User: The target is a HicA family toxin from a type II toxin-antitoxin system of Nitrososphaerota, and the binder is a nanobody.

Target: MSLRNHNWRDVVKVLSRSGFQITRQKGSHIQLSHNDGRYVTVPRHDPIKEPTLKSILEQAKITKEEFFKQL

Starting design: EVQLVESGGGLVQAGGSLRLSCAASGFTVRSAFMGWYRQAPGKQRVVVASIGDLGKTNYSNSVKGRFTISRDNAKNTVYLQMNSLKPEDTAVYYCAKQPDFDSDSDSDFDVYWGQGTQVTVSS

Modelled complex:
Amino acid sequence: MSLRNHNWRDVVKVLSRSGFQITRQKGSHIQLSHNDGRYVTVPRHDPIKEPTLKSILEQAKITKEEFFKQL
Amino acid sequence: EVQLVESGGGLVQAGGSLRLSCAASGFTVRSAFMGWYRQAPGKQRVVVASIGDLGKTNYSNSVKGRFTISRDNAKNTVYLQMNSLKPEDTAVYYCAKQPDFDSDSDSDFDVYWGQGTQVTVSS
């Protein structure tokens, strides 16, 4: 399973299924907050670069396995 | 037009309970991503409970075990049951709808908010 070639809408959808809520959309970025105070920012540009997605998942405390399970 | 109308707020003694309602129109709540937020005076609006398109719920640590988010698809309504209320829970509570993630439109990726309902918990 690869972190390459994922669209920003799919990434935001997985974050939302994991309890994140969109709080702000500013230009090319979407900001999401979790109920426990975590937040992440997702670029609105496809495809999301692999290092960027890895960073998003790390900040969200979502494992690679959980990401693919929720796609 | 998406509209969200909160109700059920009020003044309650510490330890008491309230149930907030969020009546939705312009979309169906069945598989929407919905959340309850609160804003205390002089503070930022923060998410306290959420429910996803598949029904998974999430809660902030400050309300976990005391608050329950749910939806009634027949009434197109989302609820927040608040038990064991504390003075720290005093805030304006807002219902919110997340955007439709399956839309092909990039032009308007908006969160829709209700007008809020005041909850005041006295000690």

How does the starting design sit?

Advisor: CDR3 makes most of the contacts. Its Phe101 and Phe109 lie against a target helix, while its Gln98, Pro99 and Val111 gather around Ile22 on a target strand. Binder Asp53, Asp102 and Asp106 form salt bridges with target Arg17, Lys13 and Arg9, respectively, and framework Tyr37 hydrogen-bonds to target Gln21. Numbering is sequential along each chain and follows no antibody scheme. All structures and outcomes here are computed, not measured.

User: What does the candidate N58T/S107E do?

Advisor: Predicted affinity is about unchanged, so the starting design stays. In CDR2, Asn58 touches target Gly19 and makes a backbone hydrogen bond to target Asn35. Threonine, also small and polar, still bonds to that asparagine. Binder position 107 has no steady contact before or after.

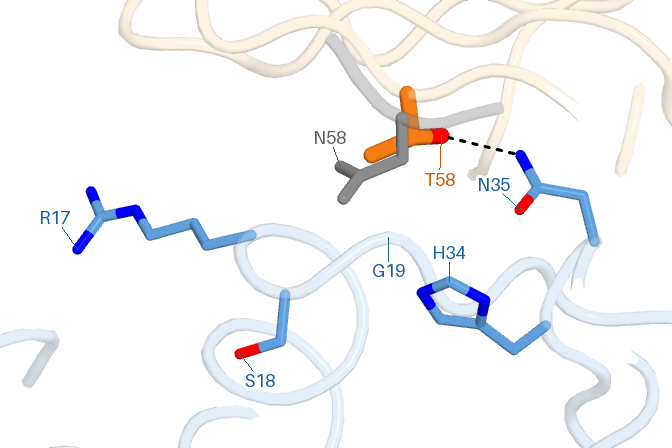
N58T near target Gly19 and Asn35, with the old side chain gray, the new one orange and target residues blue. The close-ups each come from a single predicted structure, whose polar contacts are dashed; a bond that most other predictions lack is treated as absent in the text.

User: And F101D/D102E, in CDR3?

Advisor: It performs about the same in silico and is not kept. The binder loses Phe101's contacts with target Val12, Lys13, Ser16 and Ile22, along with Asp102's salt bridge. New hydrogen bonds from binder Ser50 and Tyr59 to target Gln21 and Asn35 may compensate.

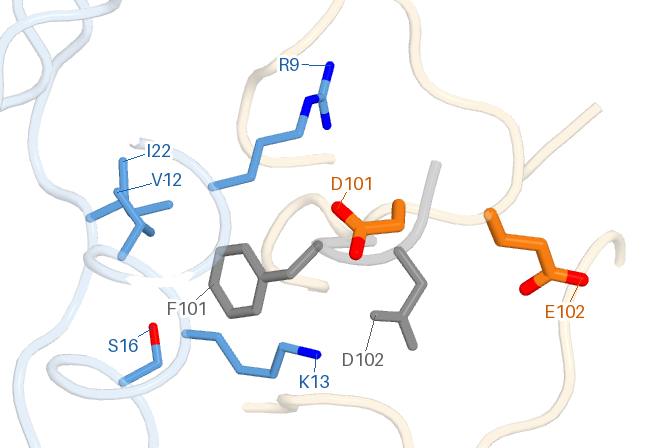
F101D/D102E with target Val12, Lys13, Ser16 and Ile22.

User: What about M34S/S103Q?

Advisor: Predicted affinity falls. Ser103 has a backbone hydrogen bond to target Arg9, which Gln103 only grazes. Neither residue at binder position 34 steadily contacts the target, though losing methionine could disturb the nanobody's own core.

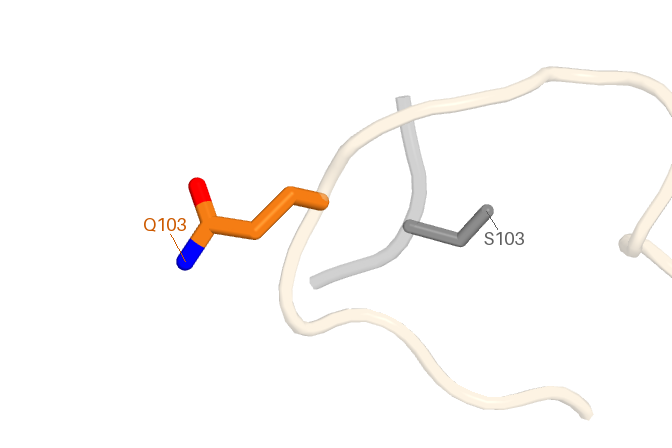
S103Q, with the old binder laid onto the new pose.

User: How does F33I/V111M fare?

Advisor: It is expected to be a much weaker binder. Phe33 in CDR1 originally rests against target Ser16 and Arg17, and Val111 against target Ile22. Both replacements are hydrophobic but differently shaped. The candidate cannot be placed reliably, and neither edit can be singled out.

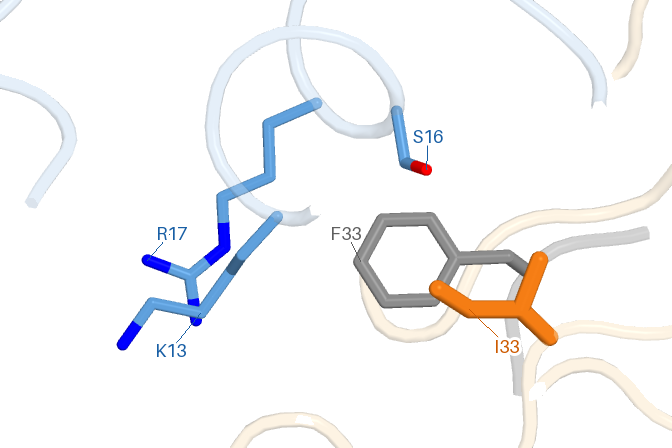
F33I beside target Lys13, Ser16 and Arg17.

User: And F33M/S105D?

Advisor: Predicted affinity rises, making this the best design so far. The pose shifts: flexible Met33 lies against target Gln21, and Asp105 gives up serine's backbone bond to target Arg9. Binder Asp102 leaves target Lys13 to take over Asp53's bridge to target Arg17. Binder Asp108 now pairs with target Arg9, and Ser50 bonds to target Gln21. The gain may come from this rearrangement as a whole.

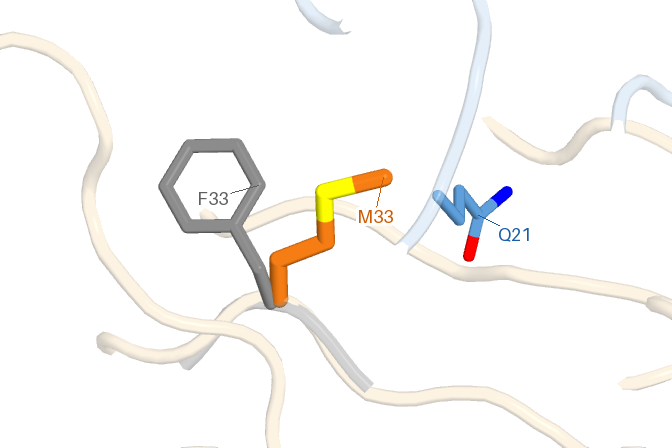
F33M near target Gln21, with the old binder laid onto the new pose.

User: Building on that, what does Y59P/F109I do?

Advisor: Predicted affinity decreases sharply, and the pose becomes uncertain. Phe109 sits against target Trp8, Arg9, Val12 and Lys13, a patch that isoleucine may be too small to cover. Binder Tyr59 only brushes target Asn35, but proline could distort the backbone there.

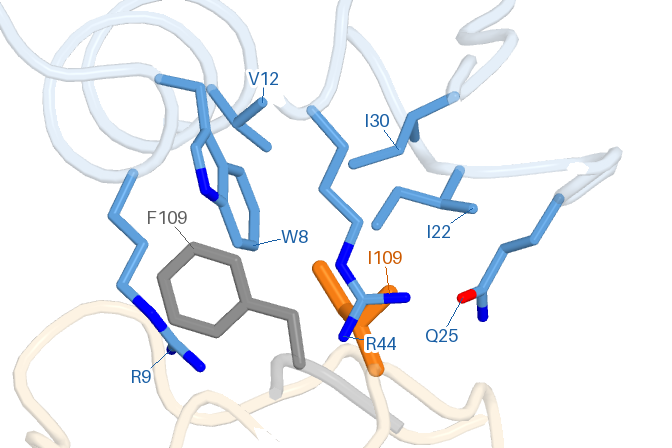
F109I among target Trp8, Arg9, Val12 and Ile22.

User: What about Q98S/D108R?

Advisor: It underperforms badly in silico, with no dependable placement. Serine is probably too short to reproduce Gln98's hydrogen bond to the backbone of target Ile22. Arginine puts a positive charge where Asp108 pairs with target Arg9, which suggests repulsion.

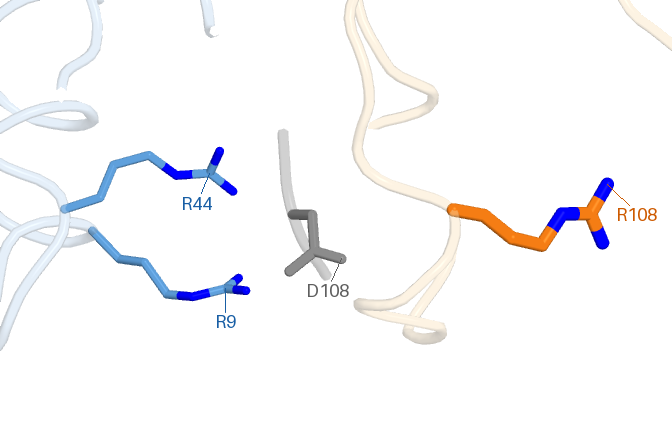
D108R laid onto the earlier pose, near target Arg9 and Arg44.

User: And Q98F/F109D?

Advisor: This candidate is predicted to bind far more weakly, and its contacts are unresolved. Phenylalanine cannot make Gln98's side-chain hydrogen bond. Aspartate replaces the ring beside target Trp8 and Val12 with a charge that is probably costly to bury.

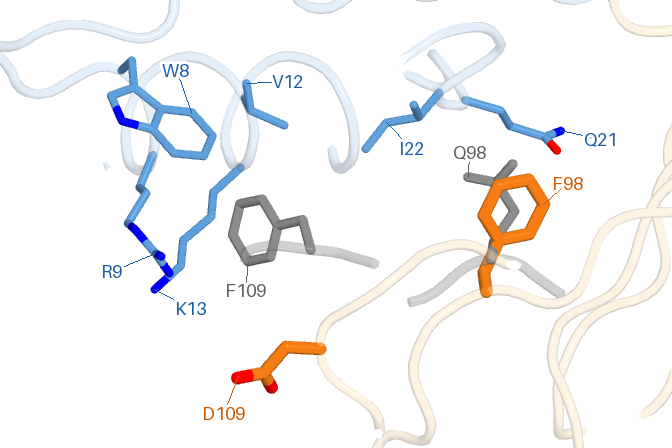
Q98F/F109D laid onto the earlier pose, with target Trp8, Val12, Gln21 and Ile22.

User: What happens with D102F/S107R/D110K/V111I?

Advisor: Predicted affinity falls steeply, leaving no trustworthy pose. CDR3 loses two acids, including the partner of target Arg17, and gains two bases, one where Ser107's backbone bonds to target Arg9. That plausibly suits this basic surface poorly, although the extra bulk of Ile111 near target Ile22 and Gln25 could also matter.

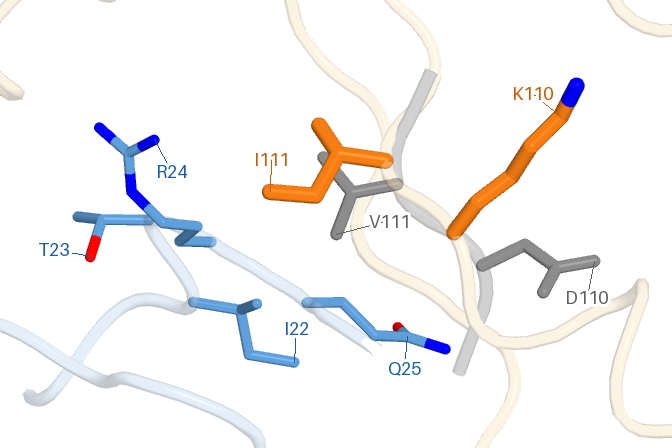
D110K/V111I beside target Ile22, Thr23, Arg24 and Gln25.

User: And S50Q/N58H, in CDR2?

Advisor: It is expected to bind much more weakly. Ser50's hydrogen bond to target Gln21 gives way to bonds from the longer Gln50 to the backbone of target Ser16 and Phe20, while His58 meets target Ser18 and Gly19. The pose shifts, restoring the original salt bridges of binder Asp53 and Asp102 and breaking that of Asp108. The new local contacts may come at the cost of a better overall fit.

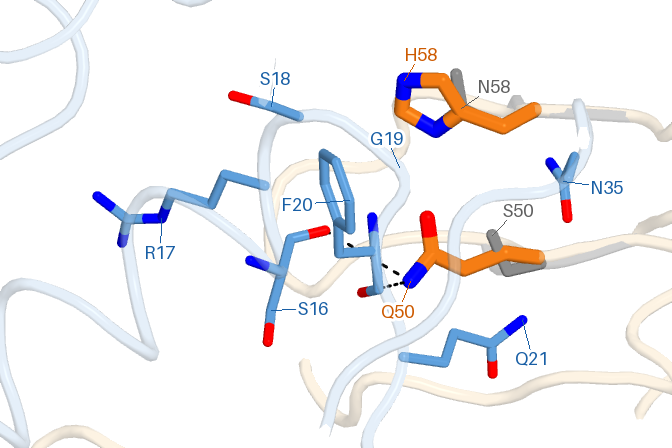
S50Q/N58H near target Ser16 through Gln21, with the old binder laid onto the new pose.

User: How about M33D/S107E?

Advisor: It outperforms the best design so far in silico, and both edits are carried forward. Asp33 loses methionine's contact with target Gln21, and Glu107 keeps serine's backbone bond to target Arg9. The contacts do not explain the gain, though added negative charge may complement the basic target.

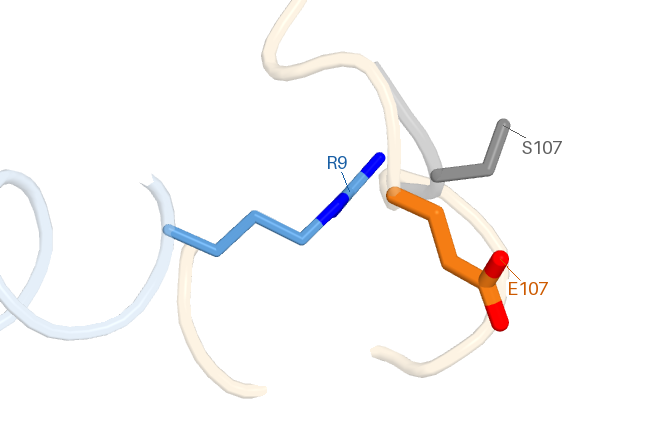
S107E beside target Arg9.

User: What does N58D/Q98Y/F101L/D106S do?

Advisor: Predicted affinity decreases greatly, and no reliable pose emerges. Binder Asn58 and Asp106 have little direct contact to lose. Tyrosine may disrupt Gln98's bond to the target backbone, and leucine offers less surface than Phe101 to target Val12, Ser16 and Ile22, but the effects cannot be separated.

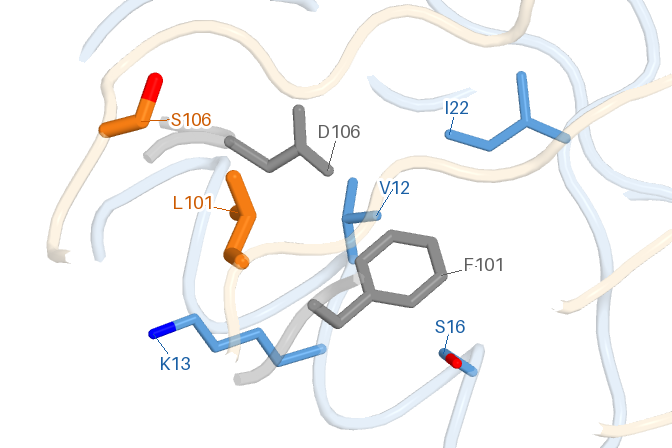
F101L/D106S laid onto the earlier pose, with target Val12, Ser16 and Ile22.

User: And E107D/F109M?

Advisor: This candidate underperforms in silico. Asp107 only skims target Arg9, whose backbone-mediated bond passes to binder Asp106. Met109 keeps most of phenylalanine's contacts but misses target Val12, so a flexible chain may fill this patch less well than the ring.

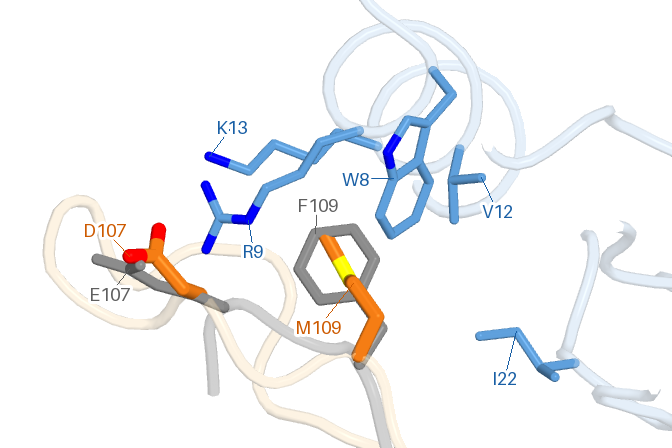
E107D/F109M with target Trp8, Arg9, Val12 and Lys13.

User: What about S50Q/P99I/D102E/E107W?

Advisor: A far weaker binder is expected, and its placement is unclear. The edited residues previously contact target Gln21, Ile22, Arg17 and Arg9, respectively. Lengthening two polar side chains, removing proline's rigidity and swapping an acid for a bulky ring could each contribute.

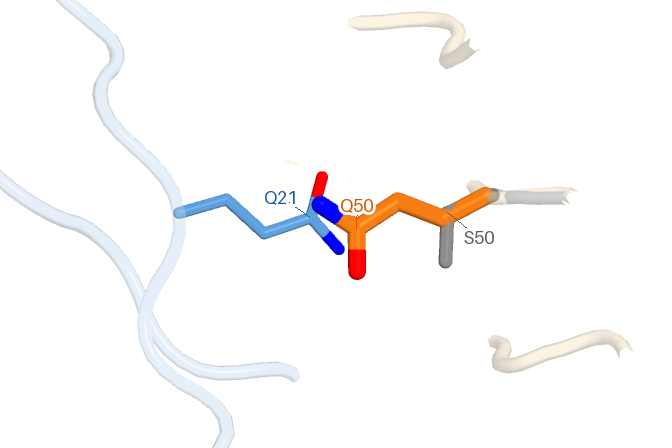
S50Q laid onto the earlier pose, beside target Gln21.

User: And P99E/F109R?

Advisor: Predicted affinity falls a long way. The binder adopts a different pose, in which Glu99 trades proline's contact with target Ile22 for a glancing one with target Arg24, and Arg109 finds no steady partner. Charged side chains appear to be poor substitutes at these largely nonpolar contacts.

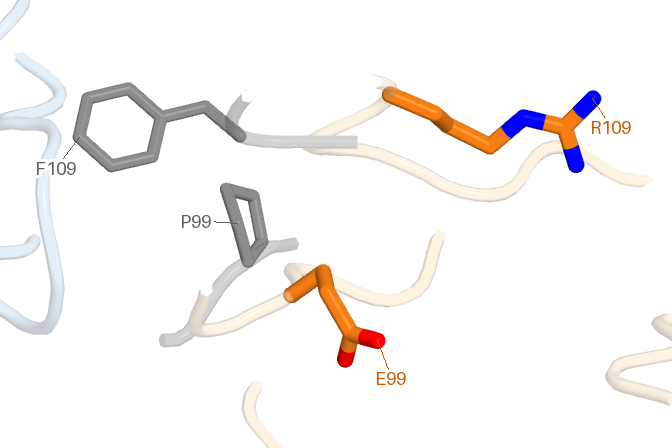
P99E/F109R, with the old binder laid onto the new pose.

User: How does R30S/G52S/N58T/D110T fare?

Advisor: It is predicted to bind more tightly and becomes the best design so far. Thr58 hydrogen-bonds to target Asn35, which Asn58 only brushes. Binder Ser30 and Ser52 make no steady contact, and position 110 still just grazes target Gln25. Binder Asp108 switches from target Arg9 to Arg44 and adds a backbone bond to target Gln25. No single edit earns the credit, especially as N58T also appears in an earlier, neutral candidate.

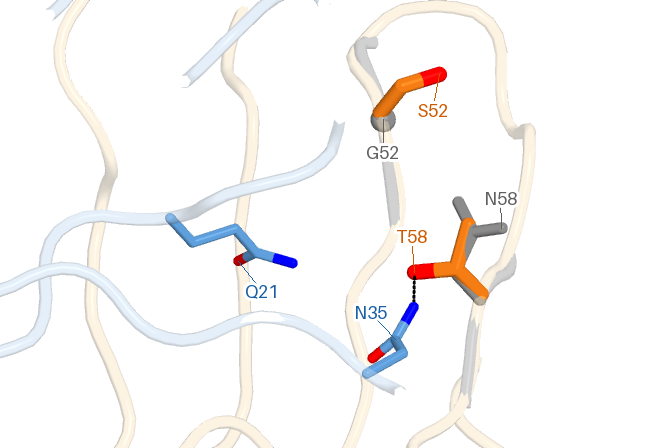
G52S/N58T with target Gln21 and Asn35.

User: And Q98V/P99Y/F109W/V111I?

Advisor: It underperforms heavily in silico and cannot be positioned with confidence. Valine lacks the amide that bonds Gln98 to target Ile22. The other edits enlarge side chains already resting against that residue or the target helix, which may crowd the interface.

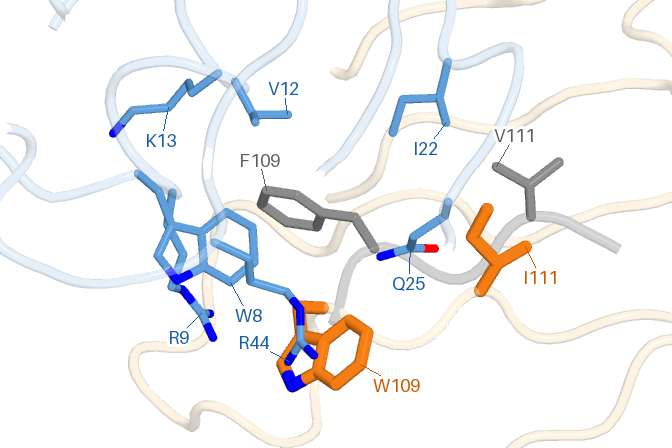
F109W/V111I among target Trp8, Val12, Ile22 and Gln25.

User: Which design is best overall?

Advisor: The one carrying R30S/F33D/G52S/N58T/S105D/S107E/D110T. It has a confidently modelled interface and is predicted to bind far more tightly than the start.

Final design: EVQLVESGGGLVQAGGSLRLSCAASGFTVSSADMGWYRQAPGKQRVVVASISDLGKTTYSNSVKGRFTISRDNAKNTVYLQMNSLKPEDTAVYYCAKQPDFDSDDDEDFTVYWGQGTQVTVSS

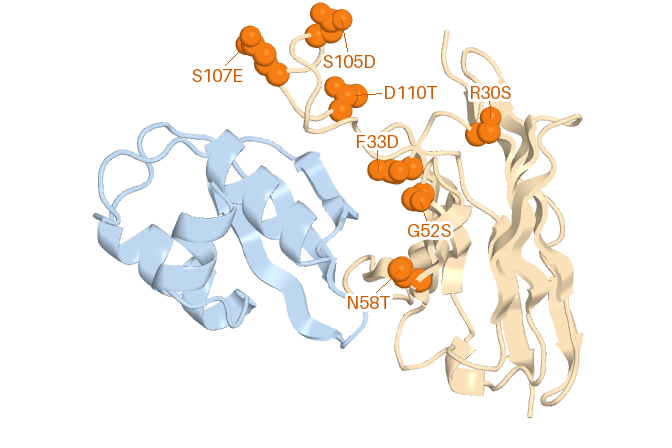
The final complex, with the target pale blue, the binder pale orange and side chains that differ from the start as orange spheres.

User: What does this target want from a binder?

Advisor: The predictions favor a closely fitting CDR3, with Phe109 against target Trp8 and Val12, compact Pro99 and Val111 on target Ile22, and Gln98 bonding to that residue's backbone. Binder Phe101 adds hydrophobic contact, though one candidate loses it without a net penalty. Around this center they favor acids, with Asp102 and Asp108 facing target Arg17 and Arg44. Small polar Ser50 and Thr58 suit target Gln21 and Asn35, supported by framework Tyr37 and Val47.

Because the edits come in groups, these preferences are inferences. The predictions argue against adding positive charge to CDR3, replacing Gln98 or Phe109, or enlarging the side chains at binder positions 50, 99 and 111.